Mutating a minibinder against a Bacillaceae histidine phosphatase family protein

Target sequence: MKVLLIRHGKSEKSGGGQIDIPLSEKGLLQAQKVSQYLAKHQPIDRIYSSPLTRALHTAQAIGETTGTPVQVDVQMMERTSGIFDGYTNEEREERYPSEWLYFSNHRAEAAPNGESLFHLDERVSQVMDRVVDASSNDTIAIVSHGEWINLFLHKVLEVPLYHYPMFKVKPASVSLLSFKKTGQKVVHYLNRVY

Starting binder, 90 residues: MDEVEFLREFLNNLPLENVRFLLSKDDDDDDKRPVYLVFPDGDNYIVIGFLYDKETDDLTVLGVPIITEEEVKELESLFPDVVVVDDDDD

Predicted complex (target, then binder):
Amino acid sequence: MKVLLIRHGKSEKSGGGQIDIPLSEKGLLQAQKVSQYLAKHQPIDRIYSSPLTRALHTAQAIGETTGTPVQVDVQMMERTSGIFDGYTNEEREERYPSEWLYFSNHRAEAAPNGESLFHLDERVSQVMDRVVDASSNDTIAIVSHGEWINLFLHKVLEVPLYHYPMFKVKPASVSLLSFKKTGQKVVHYLNRVY
Amino acid sequence: MDEVEFLREFLNNLPLENVRFLLSKDDDDDDKRPVYLVFPDGDNYIVIGFLYDKETDDLTVLGVPIITEEEVKELESLFPDVVVVDDDDD
């Protein structure tokens, strides 16, 4: 099976987490460009998306240009940073200086009312168990978020989570992986922007 | 894209310092060759092994050992054409 990992286009505000911040005008243009590229160069059999509108609208742009239906999966939502969700780093430092300093140095732990890296790992694993089928010749697209995709890449490349986050995952970037019947995993490319 | 340019692109996706690839000697008989991504981890190293396909630029994941500095030096001695890529160029 081939798996496309696609981060949503640029949002209107950074630091959304599970707050439903929409795509910016630039993010909409990014979604259109990646959609045109994939329609031309990469057949897609199924599209899965986070329900957050910045991801869903990116996925819908791809679905429209490729003629592929979009299926929503709530387990593909971004990691929640609890009380920090919806704030920029500057706003977090101003509003929650002690809590933000602690969380910035302990990224595996849950922020107050947030999700630990362990809980994110569990729900990424549950998605992989449902949608990744190494015996299939299908190509699937997963439209999700920076931390979610980073963790998926850690699992595929077997990089220990104490190095999390290891990877750069740009807005509207595409990464292409294969899962072989042999159990082999192949990286075709990471973090390409069109 | 030549293999050095491809591996540099891949490495630029990692934010860690002192990360490098170890390339096997170029052997015209083999279309596929091992490459090793090496970076420090406390007193040890993390090594991500790949089988690089010269025709496709595909990286097949071989696994991740944690190895000693002595074992890294042993790997480096087997690959005299070591490509060192740092993140200064980003």

The site lies near the target's C-terminus. The binder's fourth strand pairs with the target strand running from Gln184 to His188, while its first helix and the following loop lie against target Met166 to Lys168 and Leu190 to Arg192. Other binder residues face target Leu157 to His163. Throughout, residues numbered up to 90 are the binder's, and higher numbers are the target's.

Nothing here was measured: all structures and effects on binding come from a model. Each mutant is made from and compared with the baseline, the best design so far.

1. Binder Asp58 rests against target Val186 and hydrogen-bonds to His188, while Asp90 forms a salt bridge with Lys168. Tighter or looser binding after p.Asp58Asn and p.Asp90Asn? Prediction: Much looser. The model cannot place this mutant reliably. Each mutation removes a negative charge, which may weaken the pairing with histidine or lysine. The starting design remains the baseline.

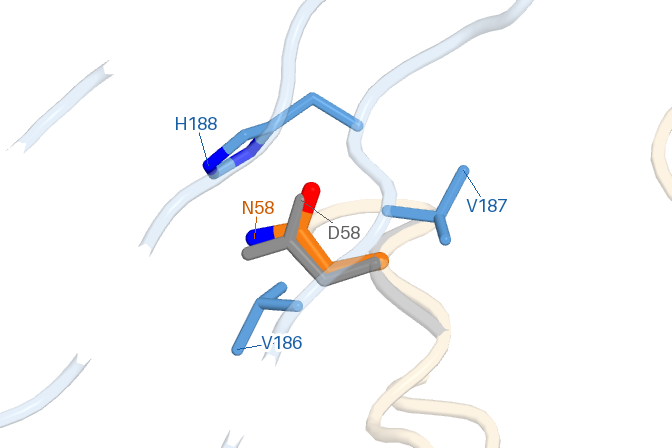
The p.Asp58Asn mutation beside target Val186, Val187 and His188, with the old side chain gray, the new one orange and target residues blue. These views use one predicted model apiece and draw its polar contacts as dashes; only those that persist from model to model count as bonds in the text.

2. Leu59 makes a backbone hydrogen bond with target Val187, and Val64 touches Glu158. What are p.Leu59Glu and p.Val64Ile likely to do to binding? Prediction: Likely diminish it greatly. Again no dependable complex emerges, and neither mutation is kept. A charge may be unwelcome beside the target's valines, though the bulkier isoleucine could also contribute.

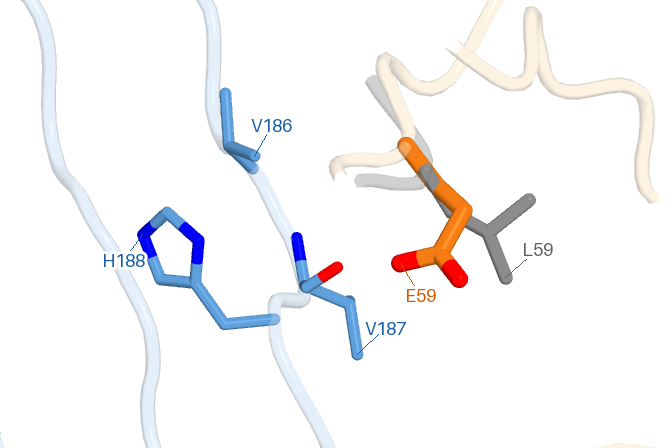
The p.Leu59Glu mutation near target Val186, Val187 and His188, with the mutant laid onto the earlier design's pose.

3. Loop residue Pro15 leans on target Met166, and Phe39, in the second strand, contacts His163 and Met166. Say we engineered p.Pro15Ser and p.Phe39Leu into the binder. Gain, loss, or no real change? Prediction: Gain. Ser15 forms a backbone hydrogen bond with Met166, plausibly because serine has the amide hydrogen that proline lacks. Leu39 keeps only the Met166 contact. The two share the credit, and both enter the baseline.

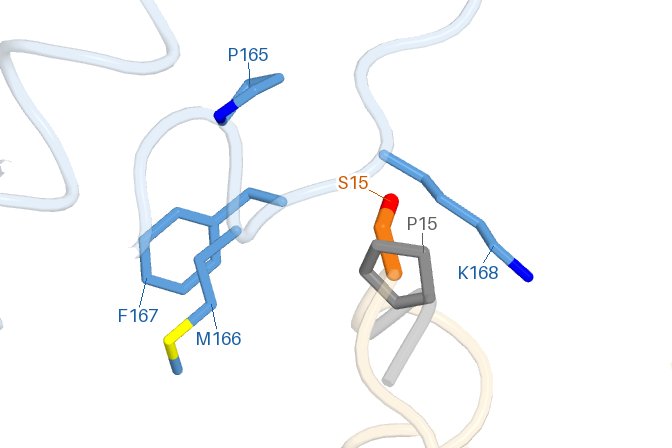
The p.Pro15Ser mutation beside target Pro165, Met166, Phe167 and Lys168.

4. Ser15 now bonds to the target backbone at Met166, and Asp58 touches Val186 and His188, hydrogen-bonding to the latter. Might the p.Ser15Asp, p.Asp58Glu mutant bind more poorly? Prediction: Yes, far poorer binding is expected. Asp15 keeps the backbone bond and reaches Lys168, but Glu58 loses the hydrogen bond, perhaps because it is too long. Leu39 also leaves Met166. The baseline stands.

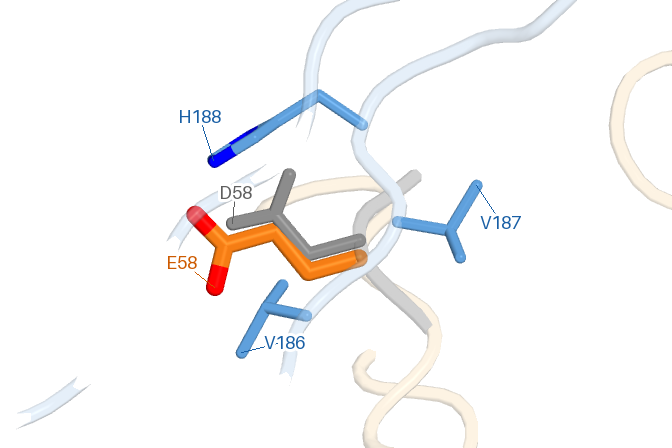
The p.Asp58Glu mutation beside target Val186, Val187 and His188.

5. Loop residue Leu14 nestles against target Met166 and Phe167, while Leu37, in the second strand, only grazes Met166. Does the p.Leu14Lys, p.Leu37Met mutant lose affinity? Prediction: Yes, affinity is lost. Met37 settles against Met166, but Lys14 finds no lasting partner, and Asn12 and Asn13 lose their bonds to Lys168 as Phe10 and Leu11 make new contacts. The nonpolar patch probably suits a charge poorly. Both mutations are dropped.

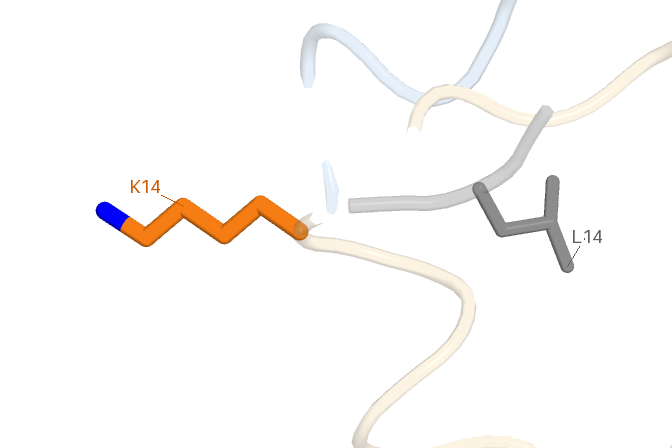
The p.Leu14Lys mutation, with the old binder laid onto the new pose and no target residue close enough to draw.

6. Val61, in the fourth strand, touches target Lys185 and bonds to its backbone, and Val64 lies against Glu158 from a loop. After p.Val61Ile and p.Val64Thr, how well does this binder bind? Prediction: Probably better than before. Ile61 keeps its Lys185 contacts and extends to Val156 and Leu157. Thr64 still touches Glu158 and adds a hydrogen bond to the Leu157 backbone, while Ile48 also meets Leu157. Fuller nonpolar packing and the new hydroxyl may both help. The pair joins the baseline.

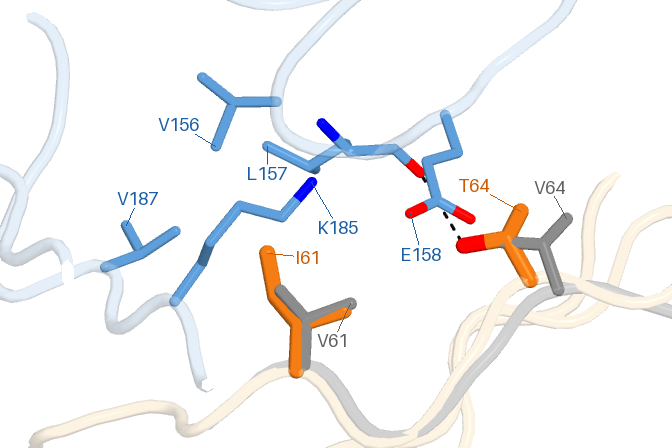
The p.Val61Ile and p.Val64Thr mutations among target Val156, Leu157, Glu158, Lys185 and Val187.

7. Loop residue Asp28 has no regular target partner, whereas Asp58 hydrogen-bonds to His188. Tighter or looser binding after p.Asp28Glu and p.Asp58Glu? Prediction: Much looser, so neither is kept. Glu28 stays out of contact, and Glu58 touches Val186 and His188 without the hydrogen bond. That makes position 58 the likelier cause, suggesting that the right charge is not enough without the right length.

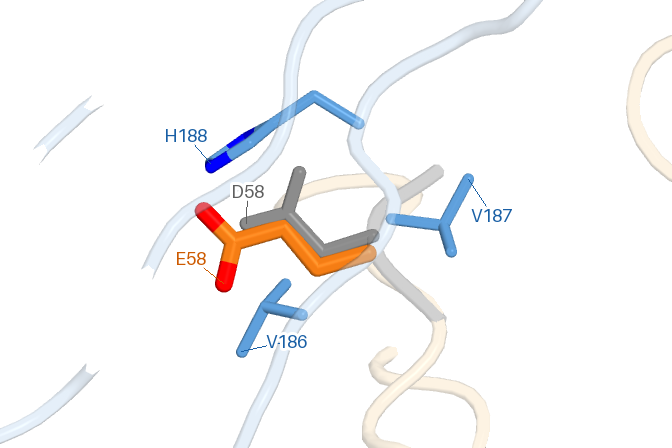
The p.Asp58Glu mutation next to target Val186, Val187 and His188.

8. Leu14 sits on target Met166 and Phe167, and Asp58 bonds to His188. What are p.Leu14Phe and p.Asp58Glu likely to do to binding? Prediction: Likely diminish it. Phe14 keeps leucine's partners, as suits a nonpolar residue, but the His188 bond disappears and Ile48 leaves Leu157. With Glu58 present, the ring's own effect is unclear. The baseline is unchanged.

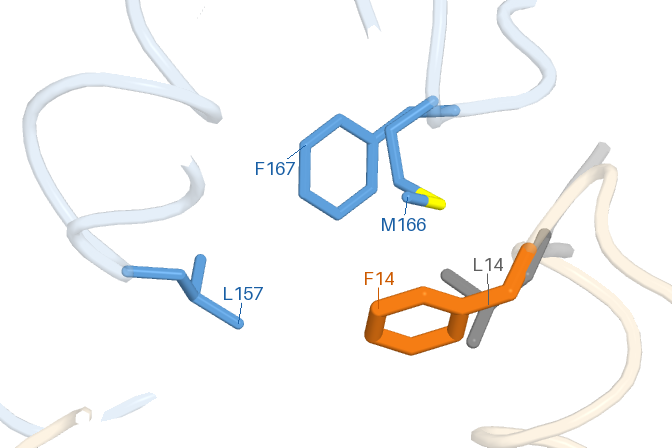
The p.Leu14Phe mutation near target Leu157, Met166 and Phe167.

9. Asn13, in the first helix, hydrogen-bonds to target Asn191 and the backbones of Lys168 and Leu190, while Asp58 holds His188. Say we engineered in p.Asn13Gly and p.Asp58Glu. Gain, loss, or no real change? Prediction: A large loss, and the mutant is set aside. Gly13 keeps only the backbone bond to Lys168, and Glu58 again lacks its hydrogen bond. Losing the amide side chain probably hurts, and glycine may also loosen the helix.

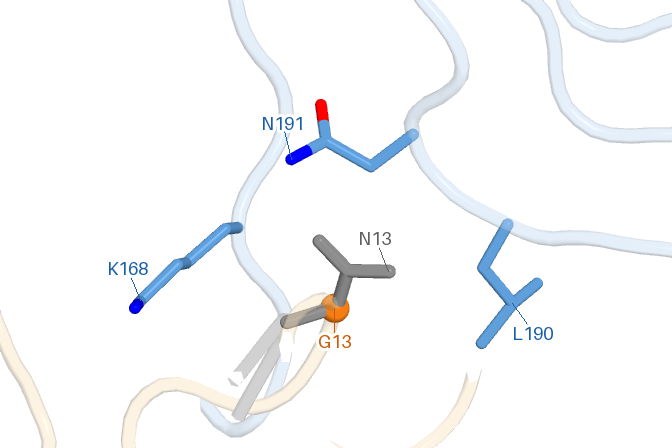
The p.Asn13Gly mutation beside target Lys168, Leu190 and Asn191.

10. Phe50, in the third strand, brushes target Leu157, and Thr60, in the fourth, lies against Gln184 and Val186. Might the p.Phe50Met, p.Thr60Asp mutant bind more poorly? Prediction: Yes, much poorer binding is expected. Met50 makes no lasting contact, Asp60 gives up Val186, and Ile48 and Ile61 lose Leu157 and Val156 respectively. Aspartate suits strands and nonpolar neighbours less well than threonine, though either mutation could be responsible. Neither is retained.

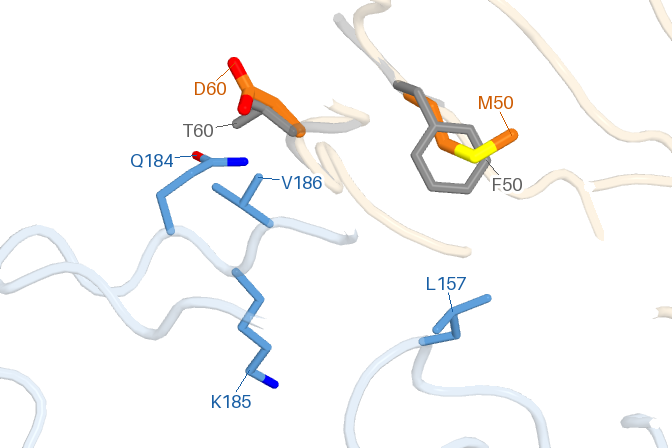
The p.Thr60Asp and p.Phe50Met mutations near target Leu157, Gln184, Lys185 and Val186.

11. Glu9, in the first helix, forms a salt bridge with target Arg192, while Tyr52, in the third strand, has no steady partner. Does the p.Glu9Asp, p.Tyr52Phe mutant lose affinity? Prediction: No, affinity is roughly preserved. Neither new residue holds a contact, so the salt bridge appears dispensable. With no clear gain, the baseline stays.

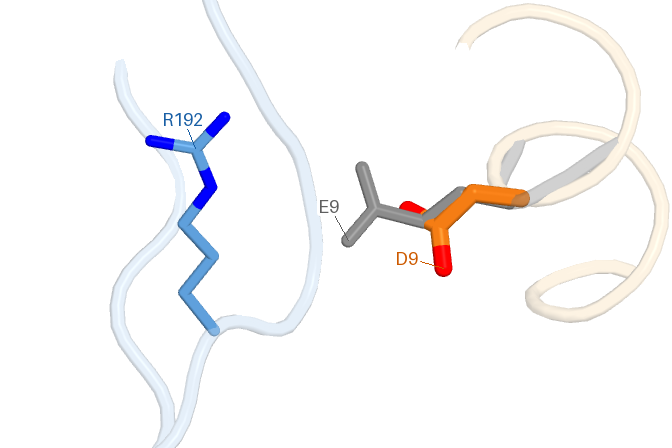
The p.Glu9Asp mutation near target Arg192.

12. Asn13 bonds to target Lys168, Leu190 and Asn191, and Asp58 to His188. After p.Asn13Ala and p.Asp58Glu, how well does this binder bind? Prediction: Probably less well than before, so both are discarded. Ala13 keeps the Lys168 backbone bond and touches Leu190, but the side-chain hydrogen bonds at both positions vanish. The drop is smaller than with glycine, perhaps because alanine offers some packing and favors a helix.

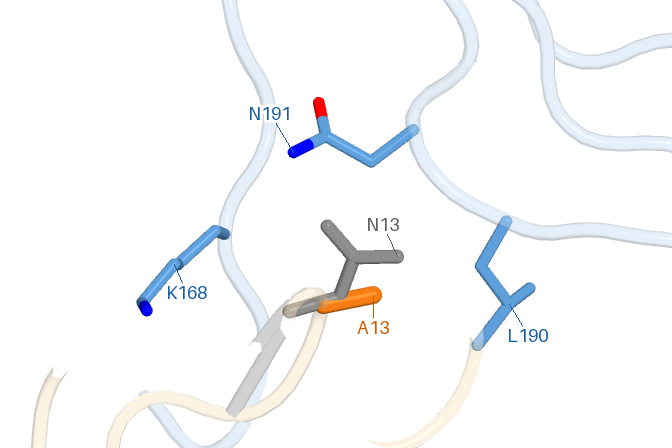
The p.Asn13Ala mutation beside target Lys168, Leu190 and Asn191.

13. Asn12, in the first helix, bonds through its backbone to target Lys168, and Leu59 pairs with the Val187 backbone. Tighter or looser binding after p.Asn12Pro and p.Leu59Phe? Prediction: Much looser. Phe59 preserves the pairing, but Pro12 hardly reaches Lys168, Asn13 loses its bond to Leu190, and the Glu9 salt bridge breaks. Proline may distort the helix, although the bulkier phenylalanine cannot be cleared. The baseline holds.

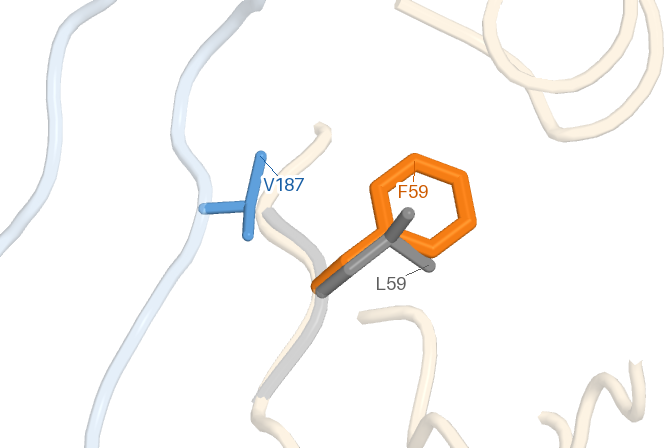
The p.Leu59Phe mutation beside target Val187.

14. Asp41, in the second strand, hydrogen-bonds to target Tyr162 and His163, while Asp57, in the fourth, skims Val187 and His188. What are p.Asp41Glu and p.Asp57Asn likely to do to binding? Prediction: Likely diminish it. Asn57 stays peripheral, and Glu41 loses the hydrogen bonds, barely meeting His163. The longer acid probably fits these polar rings less well. Neither mutation goes forward.

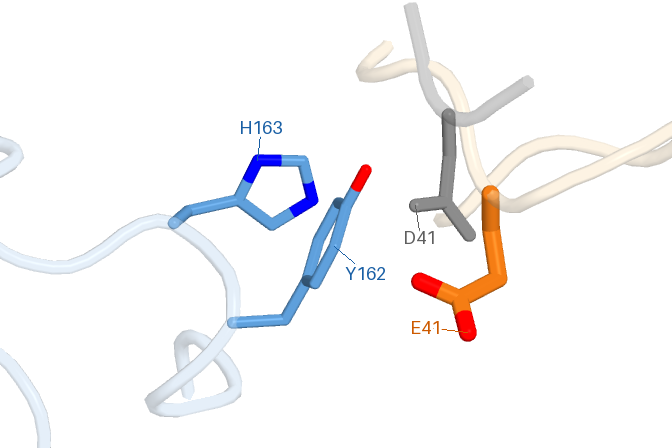
The p.Asp41Glu mutation beside target Tyr162 and His163.

15. In the third strand, Ile46 contacts target Pro160 and His163, and Phe50 grazes Leu157. Say we engineered in p.Ile46Val and p.Phe50Met. Gain, loss, or no real change? Prediction: A large loss, leaving the baseline in place. The shorter Val46 reaches only Pro160, Met50 has no steady partner, and Asp41 loses its His163 bond. Both Met50 mutants fare far worse, so phenylalanine may brace the binder's sheet, but it is never changed alone.

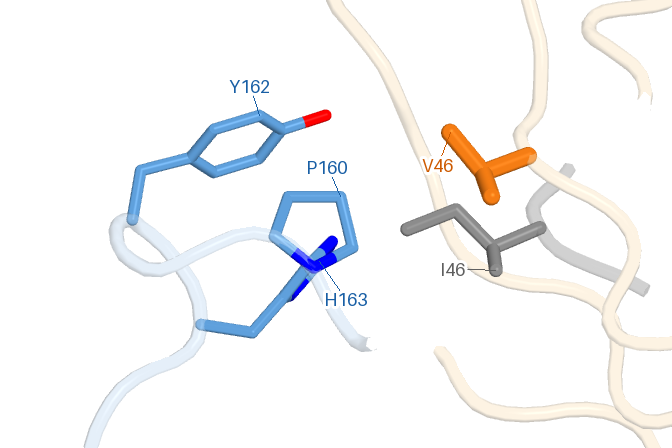
The p.Ile46Val mutation near target Pro160, Tyr162 and His163.

16. Glu9 pairs with target Arg192, and loop residue Ile66 just brushes Tyr162. Might the p.Glu9Arg, p.Ile66Leu mutant bind more poorly? Prediction: Yes, poorer binding is expected, and neither is kept. Both new residues lack steady contacts. Since the Asp9 mutant loses the salt bridge at little cost, repulsion from Arg192 or the change at position 66 is a likelier explanation.

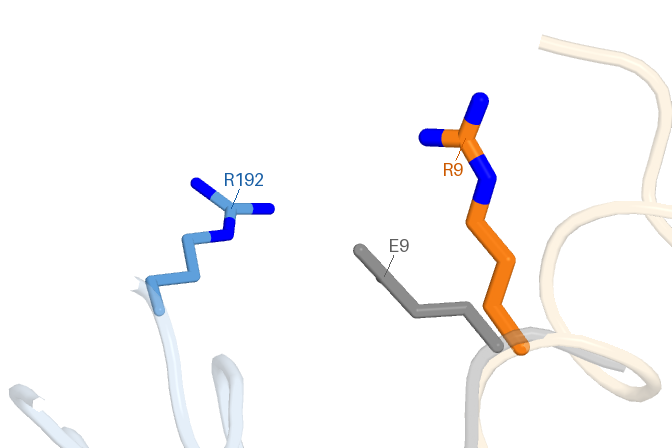
The p.Glu9Arg mutation near target Arg192.

The best design is mutant 6, carrying p.Pro15Ser, p.Phe39Leu, p.Val61Ile and p.Val64Thr. It is predicted to bind far better than the start, with a confidently modelled interface.

Final sequence: MDEVEFLREFLNNLSLENVRFLLSKDDDDDDKRPVYLVLPDGDNYIVIGFLYDKETDDLTILGTPIITEEEVKELESLFPDVVVVDDDDD

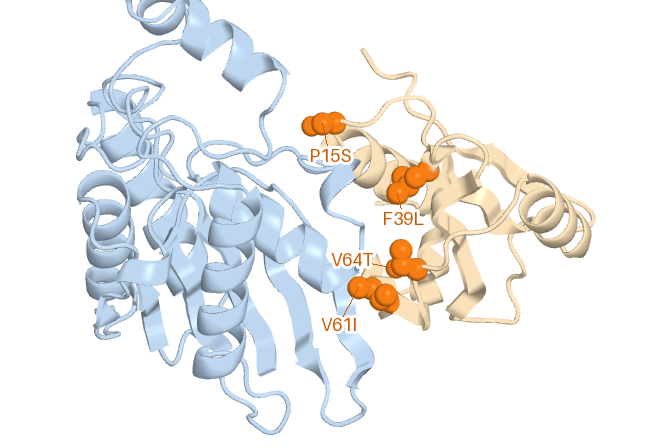
The whole final complex, with the target pale blue, the binder pale orange and side chains that differ from the start as orange spheres.

What does this target want from a binder? Mutations always come in pairs here, so each position's role is inferred. The predictions favor backbone pairing from binder positions 59 and 61 to target Val187 and Lys185, and from 13 and 15 to Lys168 and Met166. They favor nonpolar side chains on the nonpolar patches: Leu14 and Leu39 at Met166, Ile46 at Pro160, and Ile61 at Val156 and Leu157, with Phe50 retained nearby. They also favor short polar groups: Asp58 for His188, Asp41 for Tyr162 and His163, Asn13 for Leu190 and Asn191, Thr60 beside Gln184 and Val186, and Thr64 for the Leu157 backbone. They disfavor longer acids at 41 and 58, charges at 14, 59 and 60, proline at 12, loss of the amide at 13, and possibly a positive charge facing Arg192.